Two helices against ribosome-binding factor A: a worked tutorial

The target is ribosome-binding factor A from Bacteria, a protein that helps the small ribosomal subunit mature. The binder is a 63-residue miniprotein with two helices that meet the target. All the structures here are models, and every effect on binding is a computed estimate that no experiment has tested.

Target sequence: MPYDYSRTDRIGEQIKRELSMLIRNEIKDPRVSMVSILDVEITKDLSKAKVYFDALNQEEHEACEKGLNNAAGFLRRELGHAIKLRNTPSLTFIYDDTEQKANDLSVLIDKAVSSDQKSSDKKSSDKED
Starting binder: DRRRRRRRLRRAAKEYYRRFRYFKRFYEENRPYLSKRMAEMVLYFMRELRRRARRILEELEAM

The target site combines several surfaces. One helix contributes D9 and E13, with Y3 and Y5 in the loop before it. Strands supply L38, D39, V40, E41 and Y52. Another stretch runs from D96 through T98, E99, K101, A102 and N103 to L105, S106, I109 and D110. The site therefore offers acids, greasy patches and a few polar groups. Each candidate below carries two swaps and is compared with the parent sequence, the best design so far.

Problem: The first candidate carries A13G in the binder's helix 1 and R51E in helix 2. What does reversing the charge at position 51 do?

Solution: This pair is predicted to be strongly harmful. In the parent sequence, R51 forms salt bridges with the target's D9, D39 and E41 and hydrogen-bonds to the backbone of V40, while A13 only grazes L105. The candidate has no reliable modelled pose, so its new contacts can't be read. A likely reason is that E51 would set a negative charge against three acids. The parent stays.

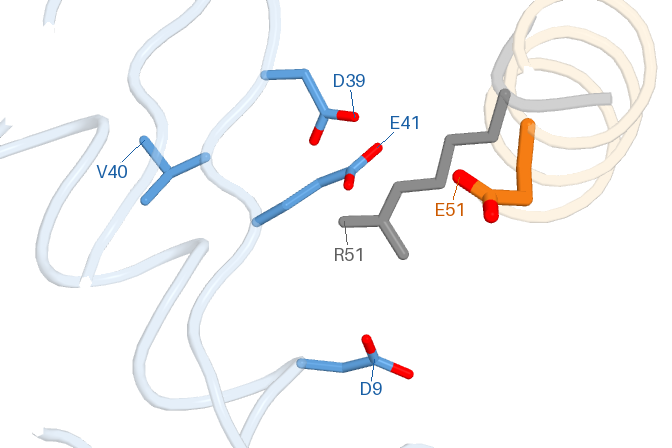
R51E laid onto the earlier pose, with the old side chain in gray, the new one in orange and the target's D9, D39, V40 and E41 in blue. These views use one predicted model apiece and draw its polar contacts as dashes; the text goes by what most predictions agree on, which may be fewer bonds.

Problem: Now K36R and R51L, both in helix 2. Can a greasy side chain stand in for arginine at 51?

Solution: Strongly harmful is the prediction again, and the parent is kept. K36 has no steady contact with the target, whereas R51 has the salt bridges and hydrogen bond described above. The pose is again unreliable. Leucine carries no charge to offer D9, D39 and E41, which probably matters here.

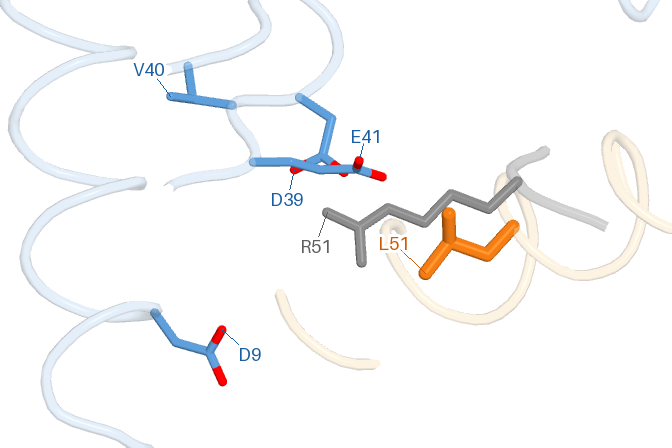
R51L beside the target's D9, D39, V40 and E41.

Problem: R10A shortens a side chain in helix 1, and Y44F removes a hydroxyl in helix 2. What happens when both are made?

Solution: Together they are predicted to be helpful, so both enter the parent sequence. R10 lay against the target's L105 and I109; A10 makes only light contact with S106 and I109. F44 keeps its place against Y5. The whole pose shifts: R3 gains a salt bridge with D116 and Y17 a hydrogen bond to D96, while R21 loses its hydrogen bond to N103. Perhaps the greasy patch suits a small, uncharged residue at 10, but the two swaps can't be separated.

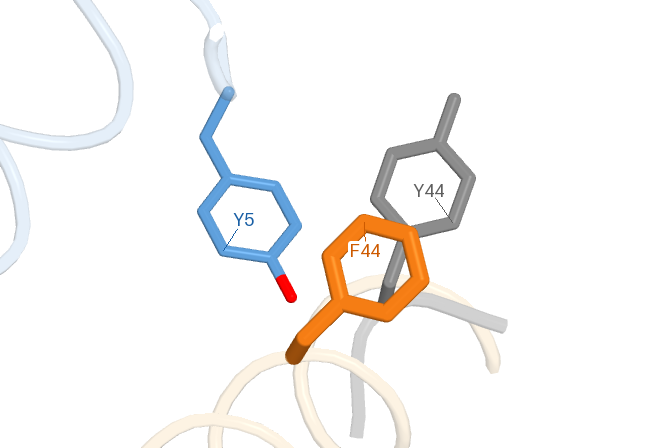
Y44F next to the target's Y5.

Problem: Helix 1 takes both swaps this time, R3E and R11L. One reverses a charge and the other removes one. How does the candidate fare?

Solution: The pair is predicted to be helpful and is carried forward. Yet R3 gives up its salt bridge with the target's D116 and its hydrogen bond to the backbone of A112, leaving E3 with faint contacts to I109, A112 and V113. Position 11 touches S106 only lightly before and after. Elsewhere, R54 gains D97 and T98 as partners but loses E41. These contacts don't clearly explain the gain.

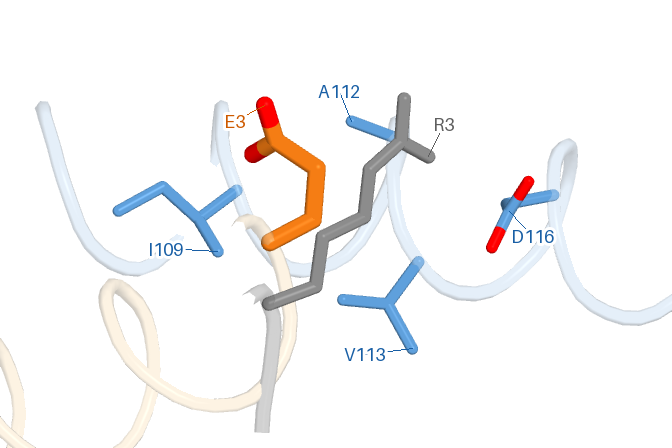
R3E with the target's I109, A112, V113 and D116.

Problem: Consider R7Q in helix 1 with L60G in helix 2. Does a neutral polar side chain serve at position 7?

Solution: The candidate is predicted to be harmful, and the parent sequence stands. R7 rests on the target's I109 and D110 and forms a salt bridge with D110; Q7 keeps only I109. L60 loses a light contact with L105 on becoming glycine. The missing charge opposite D110 may contribute, though L60G could share the blame.

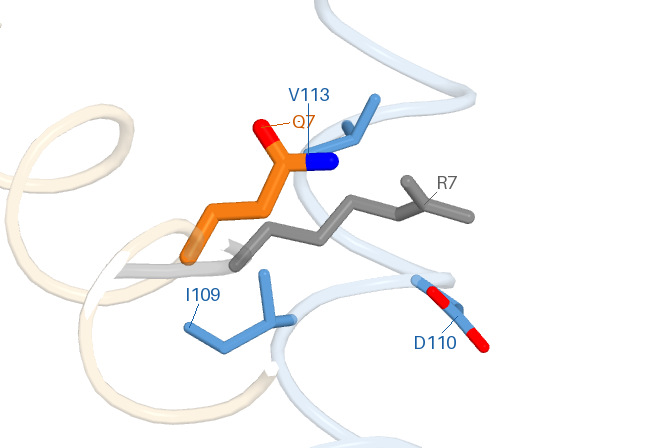
R7Q near the target's I109, D110 and V113.

Problem: Two neighbors in helix 2 change, F44M and F45Y. Is a flexible greasy residue as good as an aromatic one at 44?

Solution: A harmful effect is predicted, so neither swap is kept. M44 still sits against the target's Y5, as F44 does, and position 45 has no steady target contact either way. E48 also moves away from D9, a like charge, which should help if anything. Losing the aromatic ring at 44 may matter, but the contacts leave the result largely unexplained.

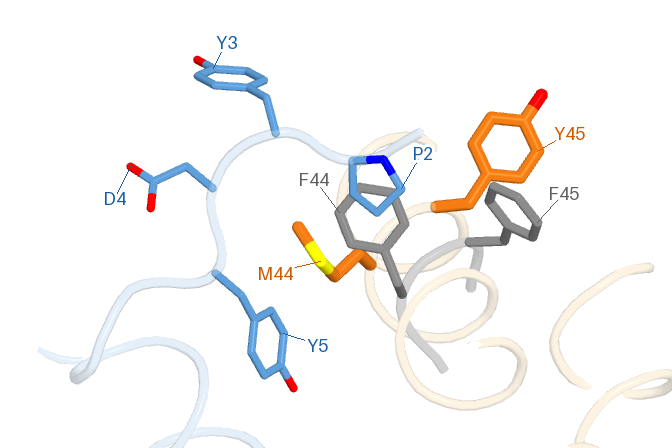
F44M and F45Y with the target's P2, Y3, D4 and Y5.

Problem: M41Q and F45H each put a more polar side chain into helix 2. What do they do?

Solution: They are predicted to be harmful, and the parent doesn't change. Neither position holds a steady contact with the target before or after, and the only listed difference is that E48 no longer sits close to D9. The interface doesn't account for this drop.

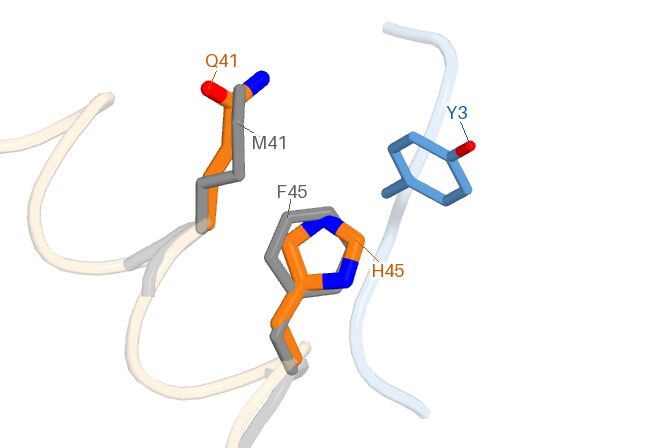
M41Q and F45H, with the target's Y3 drawn.

Problem: D1S changes the loop at the binder's start, and A53M lengthens a greasy side chain in helix 2. What is the joint effect?

Solution: This candidate is predicted to be strongly helpful, and both swaps join the parent sequence. Position 1 has no steady target contact throughout. A53 only brushes the target's T98, while M53 lies firmly against it. The pose shifts too: K14 gains contact with I109 and a salt bridge with D110, and Y17 trades D96, T98 and E99 for A102. The larger greasy side chain at 53 plausibly fills space better.

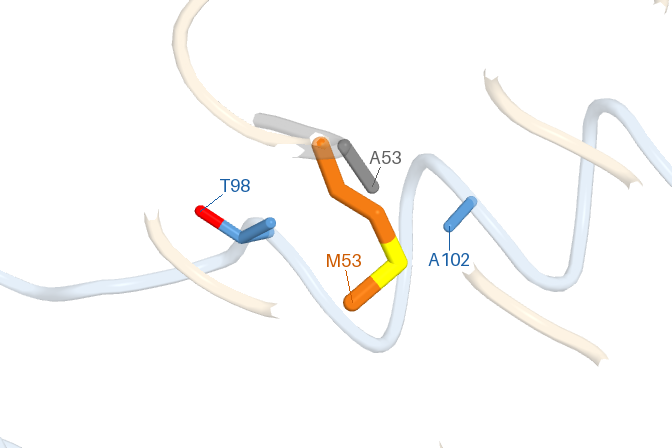
A53M beside the target's T98 and A102, with the old binder laid onto the new pose.

Problem: In helix 1, L11V trims a greasy side chain and Y17S replaces a large aromatic with a small polar residue. How much does size count?

Solution: The pair is predicted to be strongly harmful and is set aside. L11 now rests on the target's I109, a contact V11 loses. Y17 lies against A102 and N103 and hydrogen-bonds to N103; S17 only skims A102. R50 also loses its salt bridge with E99. Serine is probably too small to cover what tyrosine covers, though L11V may add to the loss.

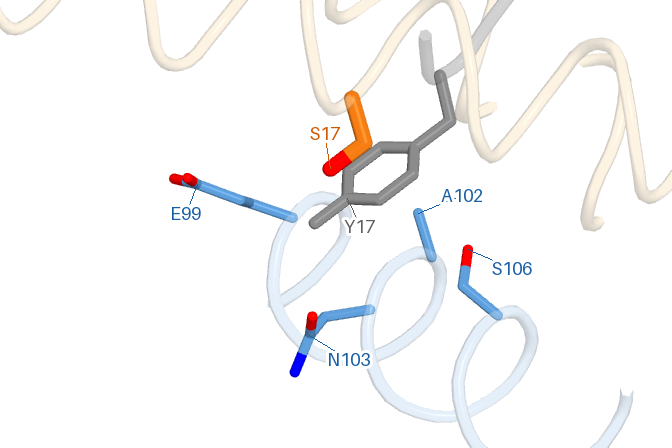
Y17S with the target's E99, A102, N103 and S106.

Problem: R51L returns in the current parent sequence, this time with F20L in helix 1. Does the new background change its effect?

Solution: Strong harm is predicted once more, and the parent holds. F20 sits against the target's E99, and R51 forms salt bridges with D9, D39 and E41. No trustworthy pose emerges for the candidate. The likely cause is the same loss of positive charge, now seen with two different partners.

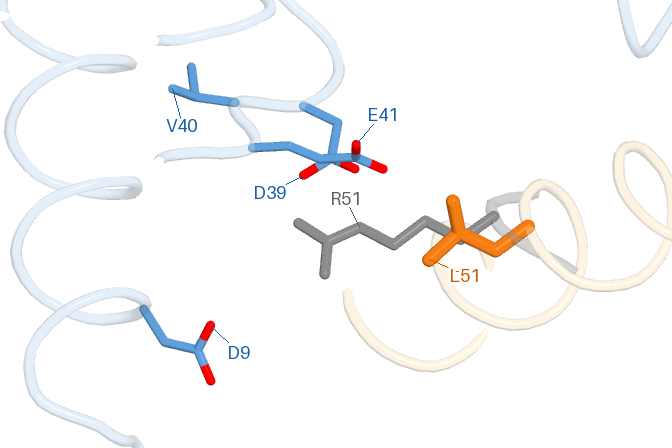
R51L in the later parent sequence, with the target's D9, D39, V40 and E41.

Problem: F44W enlarges the aromatic at 44, and R51N puts a polar but neutral side chain at 51, both in helix 2. Is polarity enough?

Solution: The candidate is predicted to be harmful, and the parent is retained. W44 leaves the target's Y3 and Y5 for M1. N51 loses all three salt bridges and just brushes D39. R47 picks up D39 while R54 lets it go. Asparagine's lack of charge fits the drop, but W44's move could also contribute.

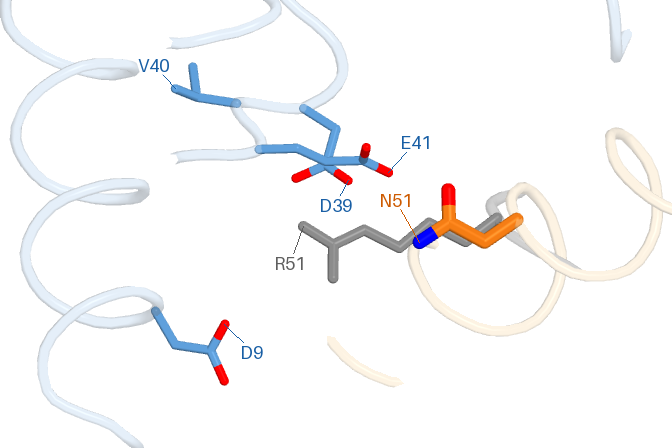
R51N near the target's D9, D39, V40 and E41.

Problem: Helix 1 receives K14M and K24R. Can methionine replace a lysine that lies along a partly greasy surface?

Solution: Harmful, by the prediction, so the parent keeps both lysines. M14 still covers the target's S106 and I109 and adds A102 and L105, but the salt bridge with D110 is gone. R24 keeps K24's salt bridge with E99. Y17 also loses its hydrogen bond to N103. Greasy contact apparently doesn't make up for the missing charge at 14.

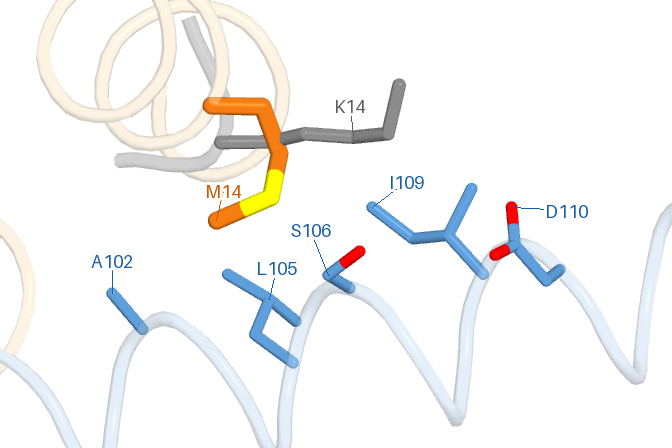
K14M with the target's A102, L105, S106, I109 and D110.

Problem: Next come K14Q in helix 1 and R54I in helix 2. What follows when both positive charges go?

Solution: The result is predicted to be strongly harmful, and the parent sequence remains. K14 pairs with the target's D110 and rests on S106 and I109. R54 forms salt bridges with D39, E41 and D96 and lies against Y52. The candidate's pose is unreliable. Two neutral side chains facing acids probably hurt, but their shares can't be told apart.

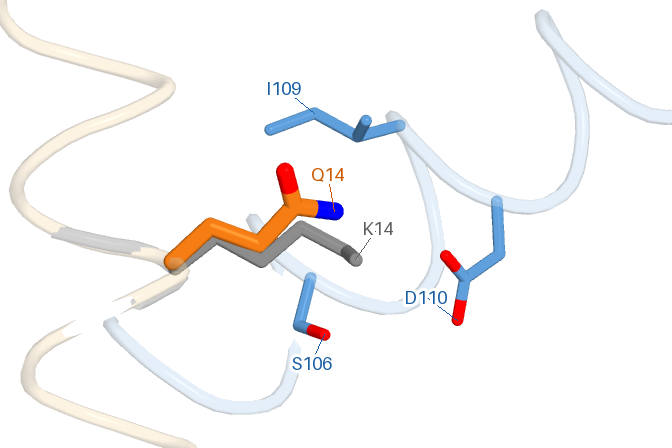
K14Q laid onto the earlier pose, with the target's S106, I109 and D110.

Problem: Y22F in helix 1 drops a hydroxyl, and R52A in helix 2 drops a charge. Does either matter?

Solution: Together they are predicted to be harmless, with almost no change, and the parent is left as it is. Neither position has a steady target contact before or after, which fits the flat result.

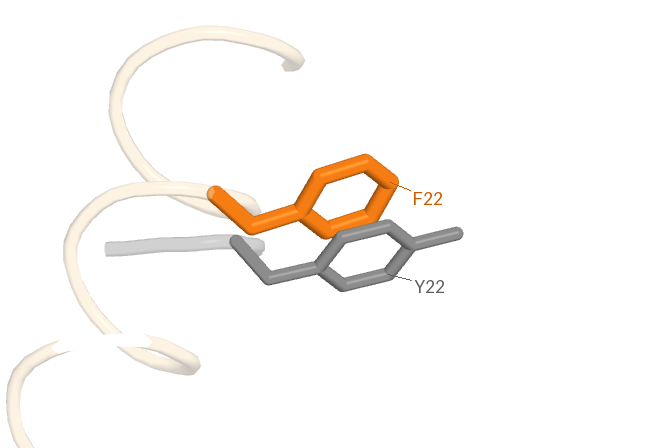
Y22F, with no target residue close enough to be drawn.

Problem: A10E puts an acid into helix 1, and R54Y puts an aromatic into helix 2. Can tyrosine do arginine's work?

Solution: This pair is predicted to be strongly harmful and goes no further. A10 sits against the target's L105, while R54 has its three salt bridges and Y52. The model gives no dependable pose. Tyrosine can't supply the lost positive charge, and a charged E10 may also suit greasy L105 poorly.

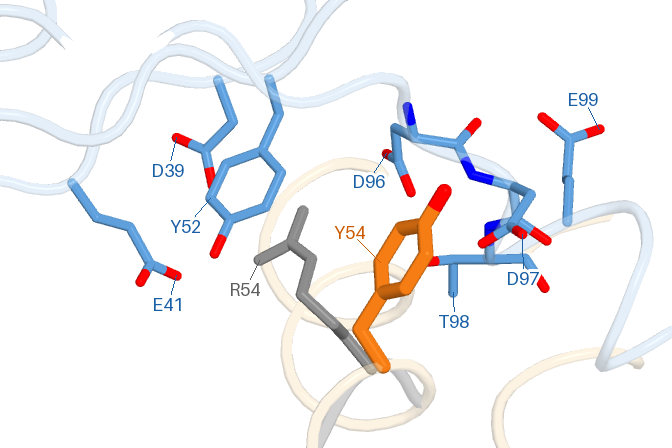
R54Y laid onto the earlier pose, with the target's D39, E41, Y52, D96, D97, T98 and E99.

Problem: R47Y and R54H both alter arginines in helix 2. What does the interface make of the exchange?

Solution: It is predicted to be strongly harmful, so both arginines stay. R47 forms salt bridges with the target's D9 and E13 and rests on D39; R54 serves D39, E41 and D96. The new pose can't be trusted. Tyrosine is neutral and histidine mostly so, which likely leaves several acids unpaired.

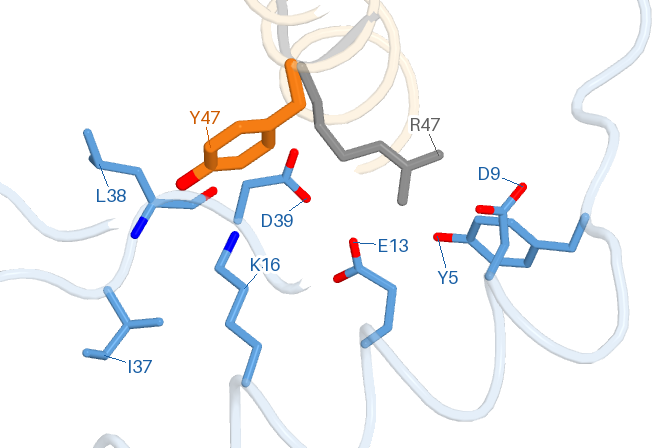
R47Y laid onto the earlier pose, with the target's Y5, D9, E13, K16, I37, L38 and D39.

Problem: Y17T in helix 1 shrinks an aromatic, and L57F in helix 2 introduces one. Do the two balance out?

Solution: No: strong harm is predicted, and the parent stands. F57 keeps L57's contacts with the target's T98, K101 and A102 and adds L105. T17 keeps A102 but loses N103, including the hydrogen bond. R21 takes up a hydrogen bond to N103, while K14 leaves S106. Threonine's smaller size may be the trouble, though L57F isn't cleared.

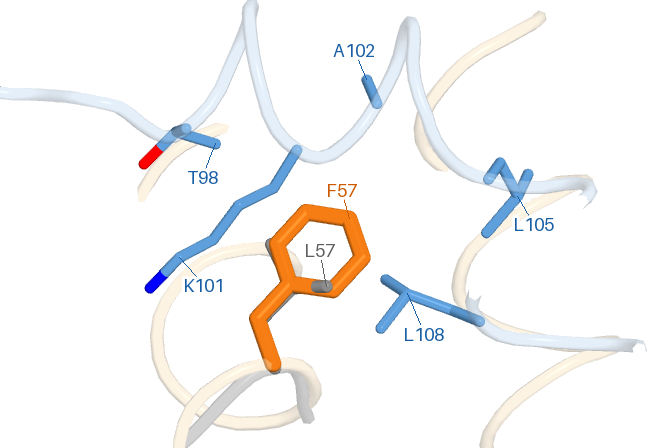
L57F with the target's T98, K101, A102, L105 and L108, the old binder laid onto the new pose.

Problem: K24G strips a side chain from helix 1, while R54K keeps a positive charge in helix 2. Is any positive residue good enough at 54?

Solution: The candidate is predicted to be strongly harmful, and the parent sequence is unchanged. K54 keeps only the salt bridge with the target's E41, losing D39, D96 and Y52. G24 loses E99, and R55 loses E41. Lysine seems unable to cover arginine's several partners, but K24G clouds the verdict.

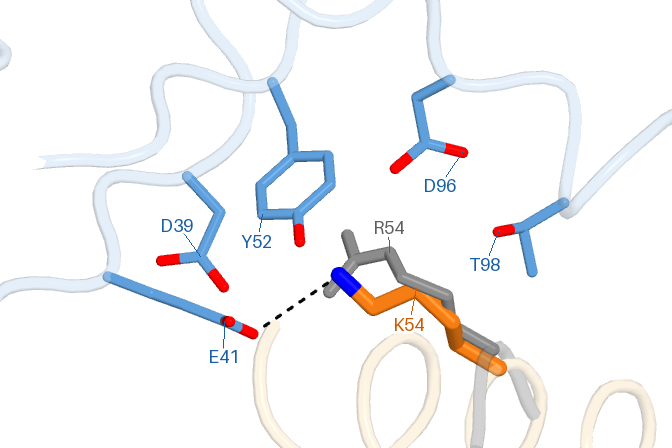
R54K beside the target's D39, E41, Y52, D96 and T98.

The overall best is the candidate with D1S and A53M, which also carries R10A, Y44F, R3E and R11L. Against the starting binder, it is predicted to be strongly helpful.

Final binder: SRERRRRRLALAAKEYYRRFRYFKRFYEENRPYLSKRMAEMVLFFMRELRRRMRRILEELEAM

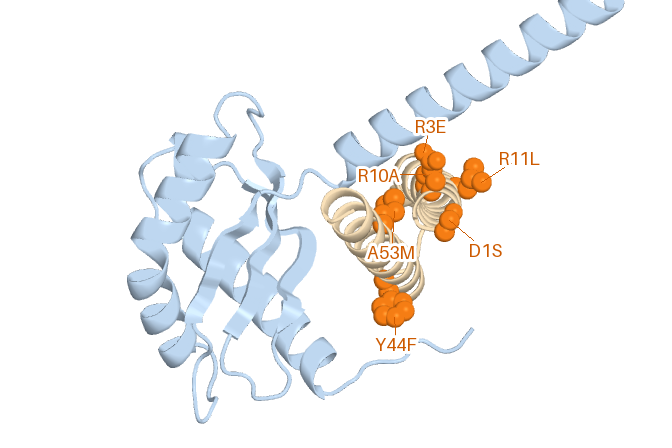
The whole final complex, with the target in pale blue, the binder in pale orange and the side chains that differ from the start as orange spheres.

What does this target want from a binder? The predictions favor positive charge along helix 2, facing the target's acids. Arginine at 51 is the clearest case: glutamate, leucine and asparagine all do worse there. Arginine at 54 meets D39, E41, D96 and Y52, and isoleucine, tyrosine, histidine and even lysine all fall short, though always beside a second swap. R47, facing D9 and E13, looks worth keeping on thinner evidence.

On helix 1, the predictions favor lysine at 14, which combines greasy contact with a salt bridge to D110, and tyrosine at 17, where serine and threonine both look too small. Phenylalanine at 44 does better than methionine or tryptophan in the pairs tried. Methionine at 53 and a small residue at 10 belong to helpful pairs, so their own shares remain uncertain.

The things to avoid are acids or neutral side chains at 51 and 54, and small ones at 17. Positions that don't touch the target need care as well: Y22F with R52A is predicted to be harmless, but M41Q with F45H is not.